The target is a DUF4440 domain-containing protein from Amycolatopsis.

Target sequence: MTTTESGTSSREADIEAIKQVIADFQYAHANQLVDEYMSLFKKDAIATMAGGKVLLGHDELIGHVRTAYARKSEGVSTYELVHLQFIRPDVAAVKLHQVHTSDTDDDLRNEGTPLWILTREEDGRWWLAATQNTPVLKD

Starting minibinder sequence: SVLQRLLGPPDELFMDLETAKRMKKEIAEYLKKYGGKLSPKIRKKLIKQYKRLKKLIKETEEIEKR

Modelled complex:
Amino acid sequence: MTTTESGTSSREADIEAIKQVIADFQYAHANQLVDEYMSLFKKDAIATMAGGKVLLGHDELIGHVRTAYARKSEGVSTYELVHLQFIRPDVAAVKLHQVHTSDTDDDLRNEGTPLWILTREEDGRWWLAATQNTPVLKD
Amino acid sequence: SVLQRLLGPPDELFMDLETAKRMKKEIAEYLKKYGGKLSPKIRKKLIKQYKRLKKLIKETEEIEKR
Repeated sequence: MTTTESGTSSREADIEAIKQVIADFQYAHANQLVDEYMSLFKKDAIATMAGGKVLLGHDELIGHVRTAYARKSEGVSTYELVHLQFIRPDVAAVKLHQVHTSDTDDDLRNEGTPLWILTREEDGRWWLAATQNTPVLKD
Repeated sequence: SVLQRLLGPPDELFMDLETAKRMKKEIAEYLKKYGGKLSPKIRKKLIKQYKRLKKLIKETEEIEKR
């Protein structure tokens, strides 16, 4: 792109960076990597789990994640981008479709529809500021 | 509905200890009250979910004692 440096939208770069955060989140979760998972979240991020548990900031979140990953869960979660909206140039809302599958039990399949808020900070990176997941109820 | 919620096993990262214990108790109570009126397939799924939550609770409590 040859647009001016001061006026050129970094929208394409921001979109790709946000997609990379999604990919990194999926990778860290699939491999149960605590430090990699935590590295995506702002220190004061808000995380609300699908069961309604609220975790405020890194200290609460890392305690939950360490415990959860120590259990060595079965299956794999995938996160597919459904919609990306820039609320401000440096604030994005992301709607995802989450699917969890298990190789050992088809009854363990579940789905969610997460909403994430990301912010681009002074370091130029996009960070998870808030995460919320809503489980899709089974019929 | 309560049944739809009780049959929805979450990703383990979604489940905290307090919620797992509550769901396990609710499943047990639901089976006690309504188990004879459920289809065999639905009853089997609830029993599977109960056992999964029991295992998750046991493992989580063992980790937290360390």

Every structure and binding effect described here is a computed prediction, and none has been measured.

If we make K45R in the starting design, our first template, do we lose predicted affinity?

Result: No, predicted affinity is kept. Lys45, in the binder's third helix, only grazes the target's Asp107. Arginine keeps the positive charge but sits near the target's like-charged Lys138, with no evident benefit. The template stays as it is.

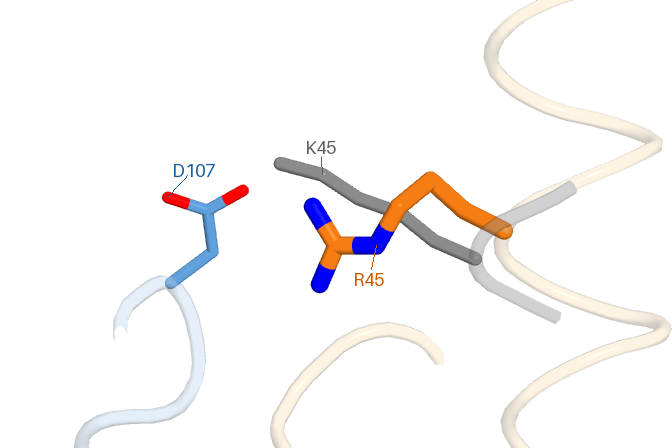
K45R beside the target's Asp107, with the old side chain in gray, the new one in orange and target residues in blue. Each close-up shows one of several predicted models, with close polar atoms joined by dashes; a bond that most other predictions lack is treated as absent in the text.

Does P10H improve or worsen predicted binding?

Result: Neither; it looks neutral. Position 10 lies in the loop after the binder's first helix, where proline and histidine alike just brush the target's Asn110. Nearby, the binder's Phe14 gains contact with the target's Ala68 and Tyr69, but the variant comes out level and is set aside.

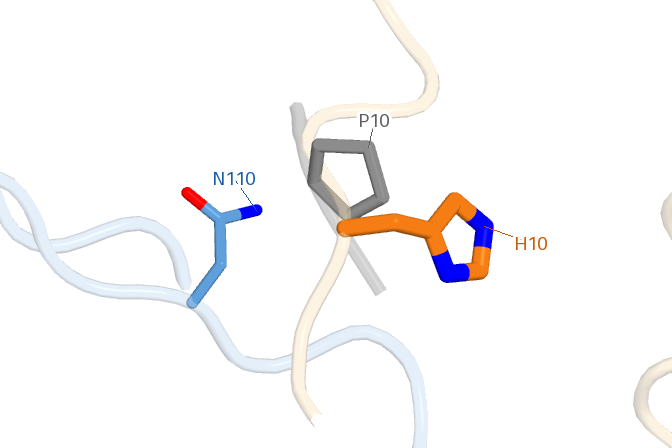
P10H with the target's Asn110.

Compared with the template, does the G8N variant have better predicted binding?

Result: Yes, predicted binding improves greatly. Gly8, in the same loop, has no side chain and hardly reaches the target's Lys138. Asparagine rests against the target's Leu137 and Lys138 and hydrogen-bonds to the Lys138 backbone, while the binder's Gln4 gives up its own bond there. Further along, the binder's Phe14 gains contact with the target's Val65. A small polar side chain plausibly anchors the loop where glycine leaves it loose. G8N becomes the template.

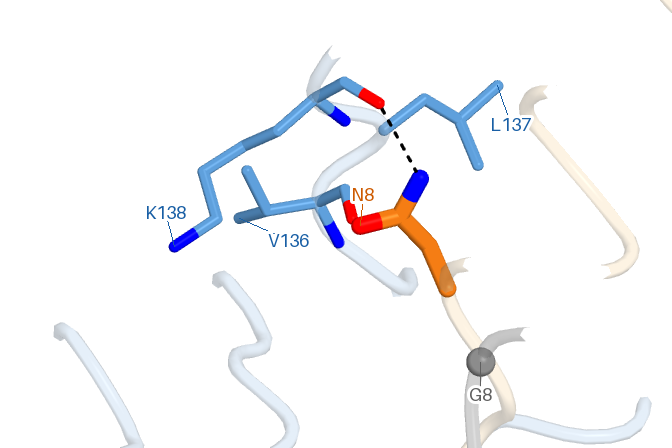
G8N with the target's Val136, Leu137 and Lys138.

True or false: D11S is expected to boost affinity.

Result: False; predicted affinity goes down. The binder's loop residue Asp11 lies loosely among the target's His29, Tyr79, Gln98 and Asn110. Serine, shorter and uncharged, makes only faint contacts too, and the binder's Leu13 and Phe14 lose touch with the target's His100 and Val65, respectively. Aspartate may help position the loop in these polar surroundings, and it stays.

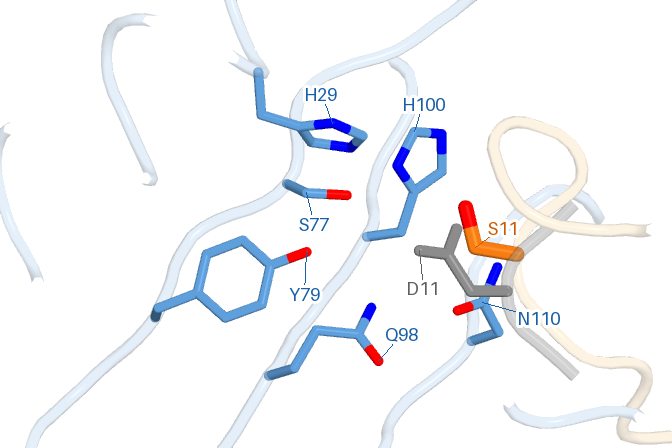
D11S among the target's His29, Ser77, Tyr79, Gln98, His100 and Asn110.

What is the net effect of Q4L+N8E on predicted binding?

Result: A large predicted loss. In the binder's first helix, Gln4 hydrogen-bonds to the target's Asp139, which leucine can only lean against. Glu8 lies against the target's Asn110 and Leu137, without asparagine's bond to the Lys138 backbone. Either lost hydrogen bond could matter, and neither replacement is kept.

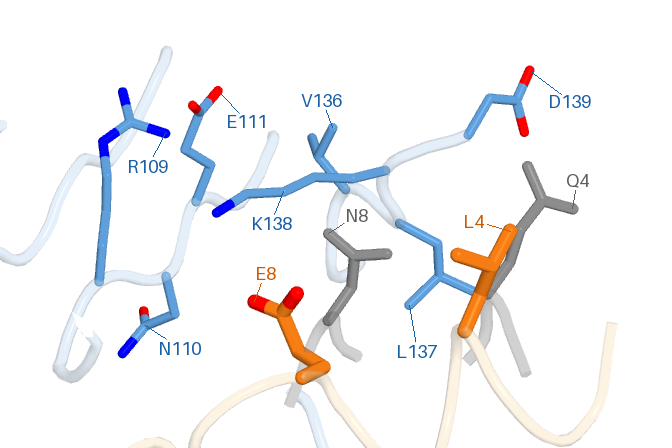
Q4L+N8E with the target's Asn110, Leu137, Lys138 and Asp139.

If we make D16E+E64D, do we lose predicted affinity?

Result: Yes, predicted affinity falls. Asp16, in the binder's loop, rests on the target's Lys53. The longer glutamate also reaches Met49, Gly51 and His64 and bonds to the Lys53 backbone, but the binder's Glu12 loses its backbone hydrogen bond to the target's Arg71. Binder position 64, in the third helix, skims the target's Thr67 either way. The added contacts do not pay off, though the paired changes leave the cause open. The template is unchanged.

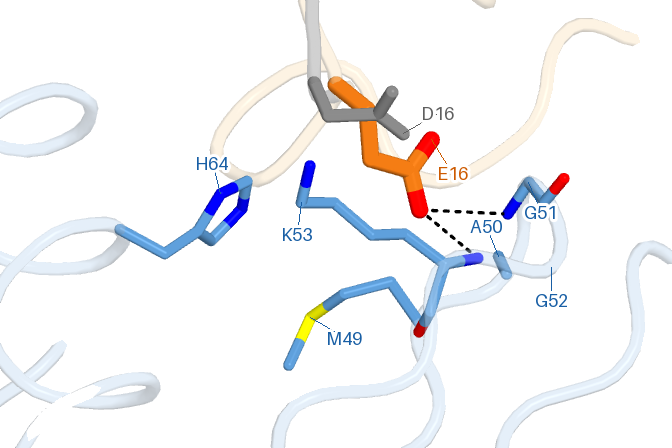
D16E with the target's Met49, Gly51, Lys53 and His64.

Does N8F+P10F improve or worsen predicted binding?

Result: It worsens it in the model. Phe8 settles against the target's Pro135 and Leu137, but its ring cannot hydrogen-bond to the Lys138 backbone. Phe10 trades proline's contacts with the target's Ala50 and Gly51 for a backbone bond to Asn110. Extra hydrophobic bulk seems a poor exchange for the polar anchor and the stiff proline, although their shares cannot be separated. Both replacements are dropped.

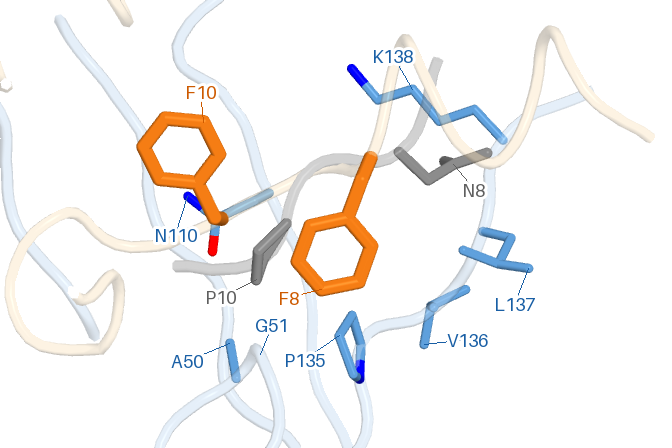
N8F+P10F with the target's Ala50, Gly51, Asn110, Pro135, Leu137 and Lys138.

Is the N8D variant predicted to bind better than the template?

Result: No, predicted binding declines sharply. Aspartate is nearly the same shape as asparagine and still bonds to the target's Lys138 backbone. However, it loses contact with Leu137, and the binder's Phe14 leaves the target's Val65. Those changes hardly explain so large a drop. Perhaps negative charge is unwelcome here, near the target's Asp139, which would also fit the Glu8 variant. Asn8 stays.

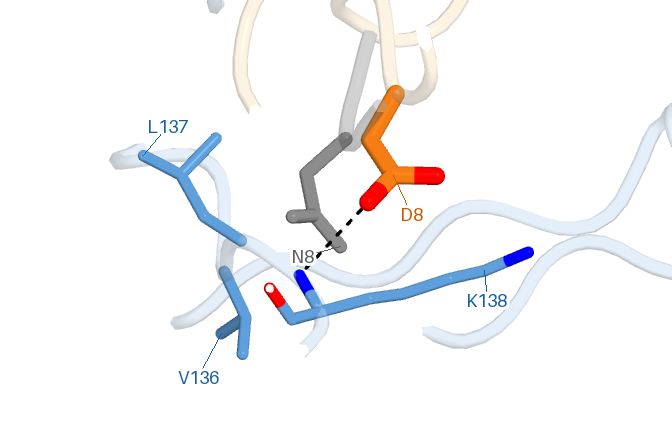
N8D with the target's Val136, Leu137 and Lys138.

True or false: D16P raises predicted affinity.

Result: False; predicted affinity drops. Proline keeps contact with the target's Lys53 and adds Met49, Ala50 and His64. As in the Glu16 variant, though, the binder's Glu12 loses its backbone bond to the target's Arg71. Both replacements may gain their local contacts by pulling the loop out of position. The template keeps Asp16.

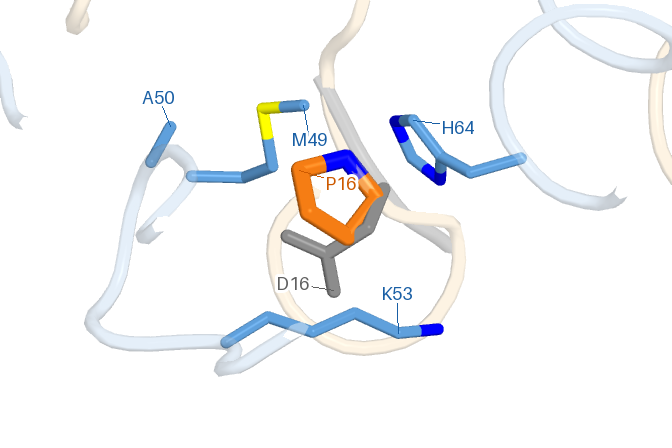
D16P with the target's Met49, Ala50, Lys53 and His64.

What does T60Q do to predicted binding overall?

Result: It brings a large predicted loss. Thr60, in the binder's third helix, hydrogen-bonds to the target's Arg71. Glutamine bonds to and lies against both Arg71 and Thr67, which looks attractive. Yet the binder's Leu13 loses its backbone bond to Arg71 and its contact with the target's His100. The longer side chain may disturb how helix and loop share Arg71, so Thr60 remains.

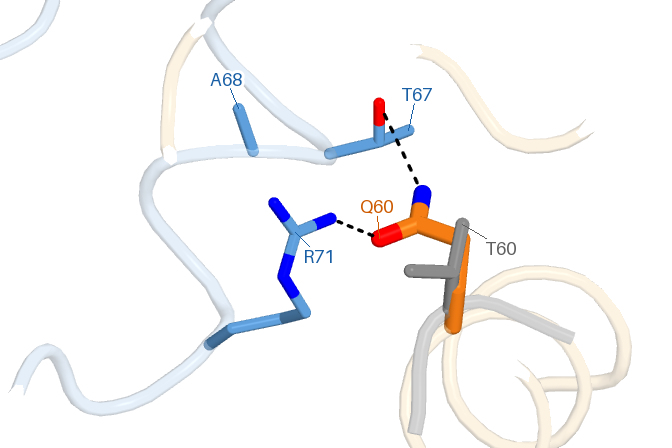
T60Q with the target's Thr67, Ala68 and Arg71.

If we make E12S, is predicted affinity lost?

Result: No, it holds in the model. The binder's Glu12 bonds to the target's Arg71 through its backbone, whereas serine only brushes Arg71, His100, Leu108 and Asn110. That bond thus seems dispensable, so its loss alone is unlikely to explain the position 16 results. With nothing gained overall, the template stands.

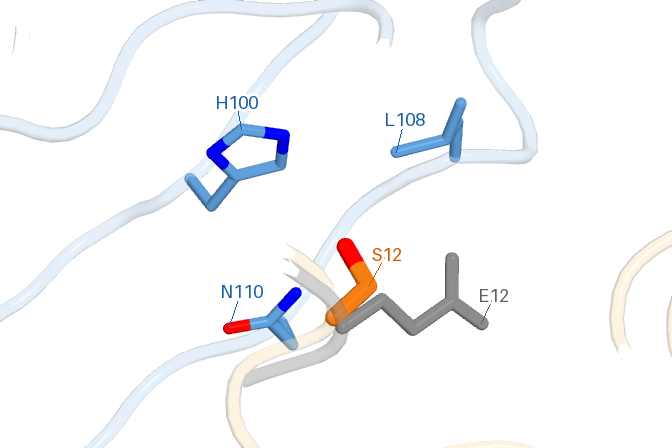
E12S with the target's His100, Leu108 and Asn110.

Is D11P+E12A expected to improve or worsen binding?

Result: It worsens predicted binding, and by a lot. Pro11 sits against the target's Gln98 and Asn110, and Ala12 keeps the backbone bond to Arg71. But the binder's Leu13 loses the target's His100, and Phe14 loses Val65 and Ala68. This echoes D11S, making the removal of Asp11 the likelier cause, though the pair does not prove it. Neither change is kept.

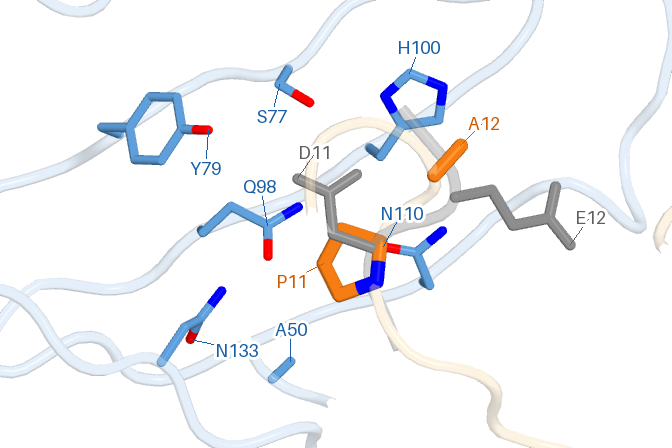
D11P+E12A with the target's Ser77, Tyr79, Gln98, His100 and Asn110.

Does the E59Q+T60Q variant beat the template in predicted binding?

Result: No, predicted binding is far weaker. In the binder's third helix, Gln59 lies closer against the target's Arg71 than glutamate does, but gives up a complementary charge. Gln60 again reaches the target's Thr67 and Arg71, and the binder's Leu13 again loses the target's His100. T60Q alone causes a large drop, and E59Q does not rescue it. The template is retained.

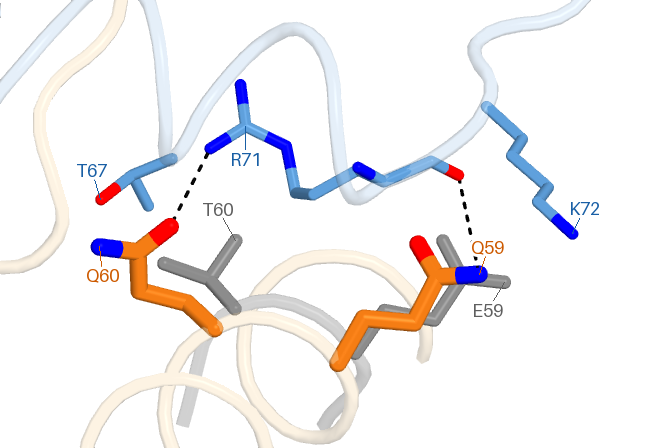
E59Q+T60Q with the target's Thr67, Arg71 and Lys72.

True or false: E18Q boosts computed affinity.

Result: False; computed affinity stays level. Glu18, in the binder's second helix, is only fleetingly near the target's Lys53, and glutamine has no lasting contact at all. This peripheral charge seems to contribute little, and the variant is not adopted.

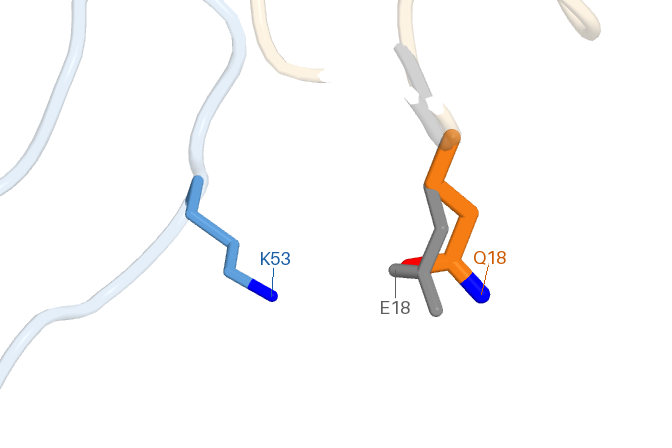
E18Q with the target's Lys53.

What is the net predicted effect of N8M+F14L?

Result: A net loss in predicted binding. Met8 touches the target's Pro135 and Leu137 but lacks the bond to Lys138. The binder's Phe14 fills a largely hydrophobic pocket formed by the target's His29, Tyr37, Met49, His64, Val65, Ala68 and Tyr69. Of these, the smaller leucine holds on to only Met49. Both changes plausibly cost something, and neither is carried forward.

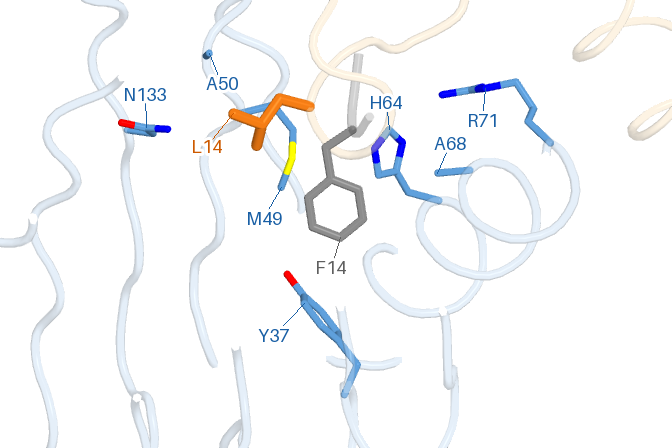
F14L with the target's Tyr37, Met49, His64 and Ala68.

If we make L13F+F14E, do we lose predicted affinity?

Result: No, we gain predicted affinity. In the template, the binder's Leu13 lies against the target's His29, Ser73 and His100 while Phe14 occupies the pocket. Now Phe13 takes the pocket, meeting His29, Tyr37, Met49, Val65, Ala68 and Tyr69 and inheriting the backbone bond to His64. Glu14 hydrogen-bonds to the target's Asn133 and the Ala50 backbone, and the binder's Asp11 gains a bond to the target's Gln98.

The loop appears to shift by a residue, keeping a ring in the pocket while adding polar bonds beside it. The credit belongs to the pair, and both replacements join G8N in the template.

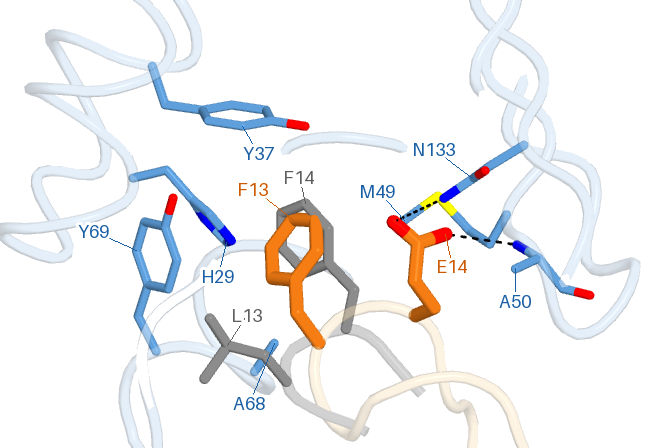
L13F+F14E with the target's His29, Tyr37, Met49, Ala50, Ala68, Tyr69 and Asn133.

On this template, does E12A improve or worsen predicted binding?

Result: Neither; the prediction is neutral. The binder's Glu12 now touches and hydrogen-bonds to the target's Ser73. Alanine gives that up but keeps the backbone bond to Arg71, while the binder's Glu14 gains a backbone bond to the target's Gly51. As with serine earlier, the side chain seems to matter little. The template keeps Glu12.

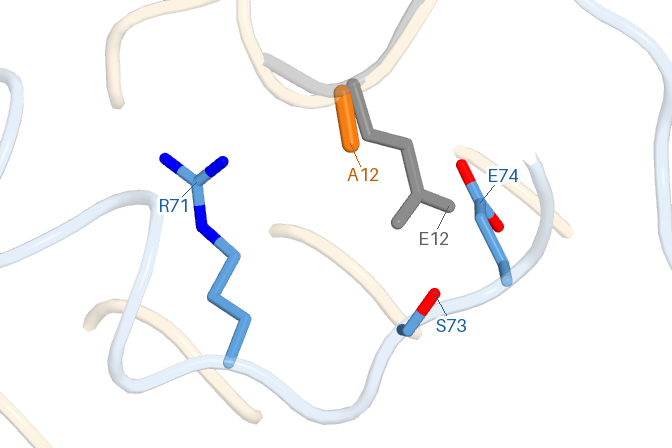
E12A with the target's Arg71, Ser73 and Glu74.

Is the P9L variant expected to bind better than the template?

Result: No, predicted binding is on a par. The backbone of the binder's Pro9 hydrogen-bonds to the target's Asn110, which leucine merely grazes. The binder's Arg52 also loses its salt bridge to the target's Asp105. Neither contact appears essential, and the template is left alone.

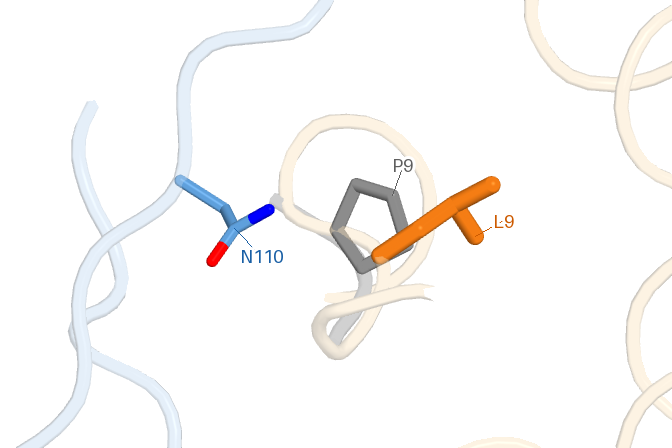
P9L with the target's Asn110.

True or false: E12A+P40E increases predicted affinity.

Result: False; predicted affinity stays level. Ala12 again keeps the backbone bond to the target's Arg71 and drops the contacts with Ser73. Position 40, in the binder's third helix, has no stable contact with the target as either proline or glutamate. The pair behaves like E12A alone and is not kept.

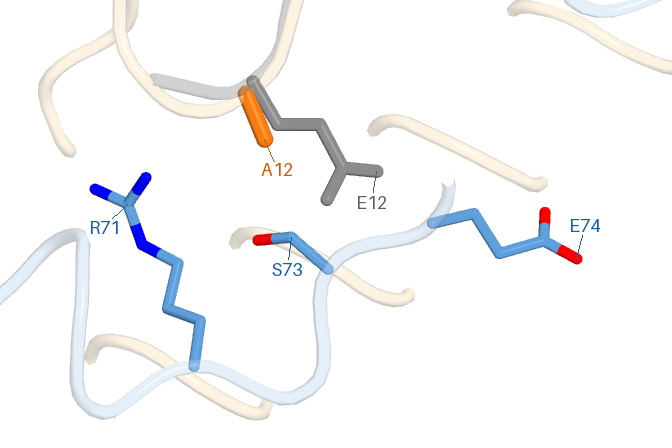
E12A with the target's Arg71, Ser73 and Glu74.

The best design overall is G8N+L13F+F14E, with a confidently modelled interface and far better predicted binding than the start.

Final sequence: SVLQRLLNPPDEFEMDLETAKRMKKEIAEYLKKYGGKLSPKIRKKLIKQYKRLKKLIKETEEIEKR

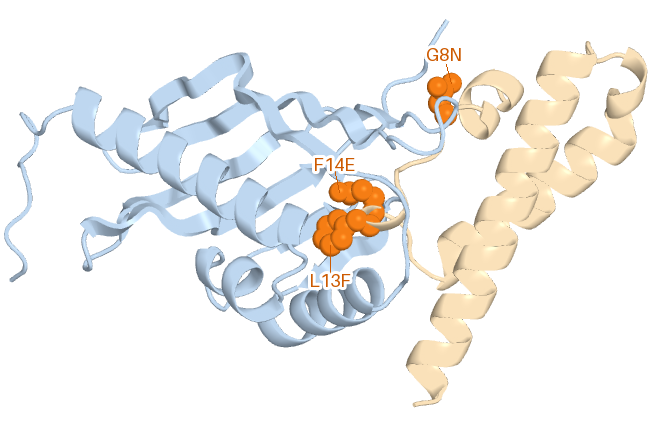
The whole final complex, with the target in pale blue, the binder in pale orange and the side chains that differ from the start as orange spheres.

For this target, the predictions favor a binder loop that combines an aromatic anchor with well-placed polar side chains. Phe13 fills the target pocket lined by His29, Tyr37, Met49, Val65, Ala68 and Tyr69, paired with Glu14 bonding to the target's Ala50 and Asn133. Binder position 8 does best with asparagine, a small neutral amide that meets the target's Leu137 and Lys138 backbone. Aspartate is preferred at binder positions 11, by the target's Gln98, and 16, by its Lys53. From the third helix, the short polar Thr60 bonds to the target's Arg71, flanked by the binder's Leu56, Glu59 and Ile63. The binder's Lys48 and Arg52 face the target's acidic Asp105 and Asp107, though neither is replaced in these variants.

The predictions argue against negative charge at binder position 8, glutamine at 60, serine at 11 and proline at 16. Bulky hydrophobic residues at 8 also fare poorly, though only alongside other changes. Binder positions 9, 12, 18, 40 and 45 tolerate the replacements tried, as does 10 with histidine. Above all, extra contacts at one residue are no guarantee of a predicted gain, so check whether the rest of the loop stays seated.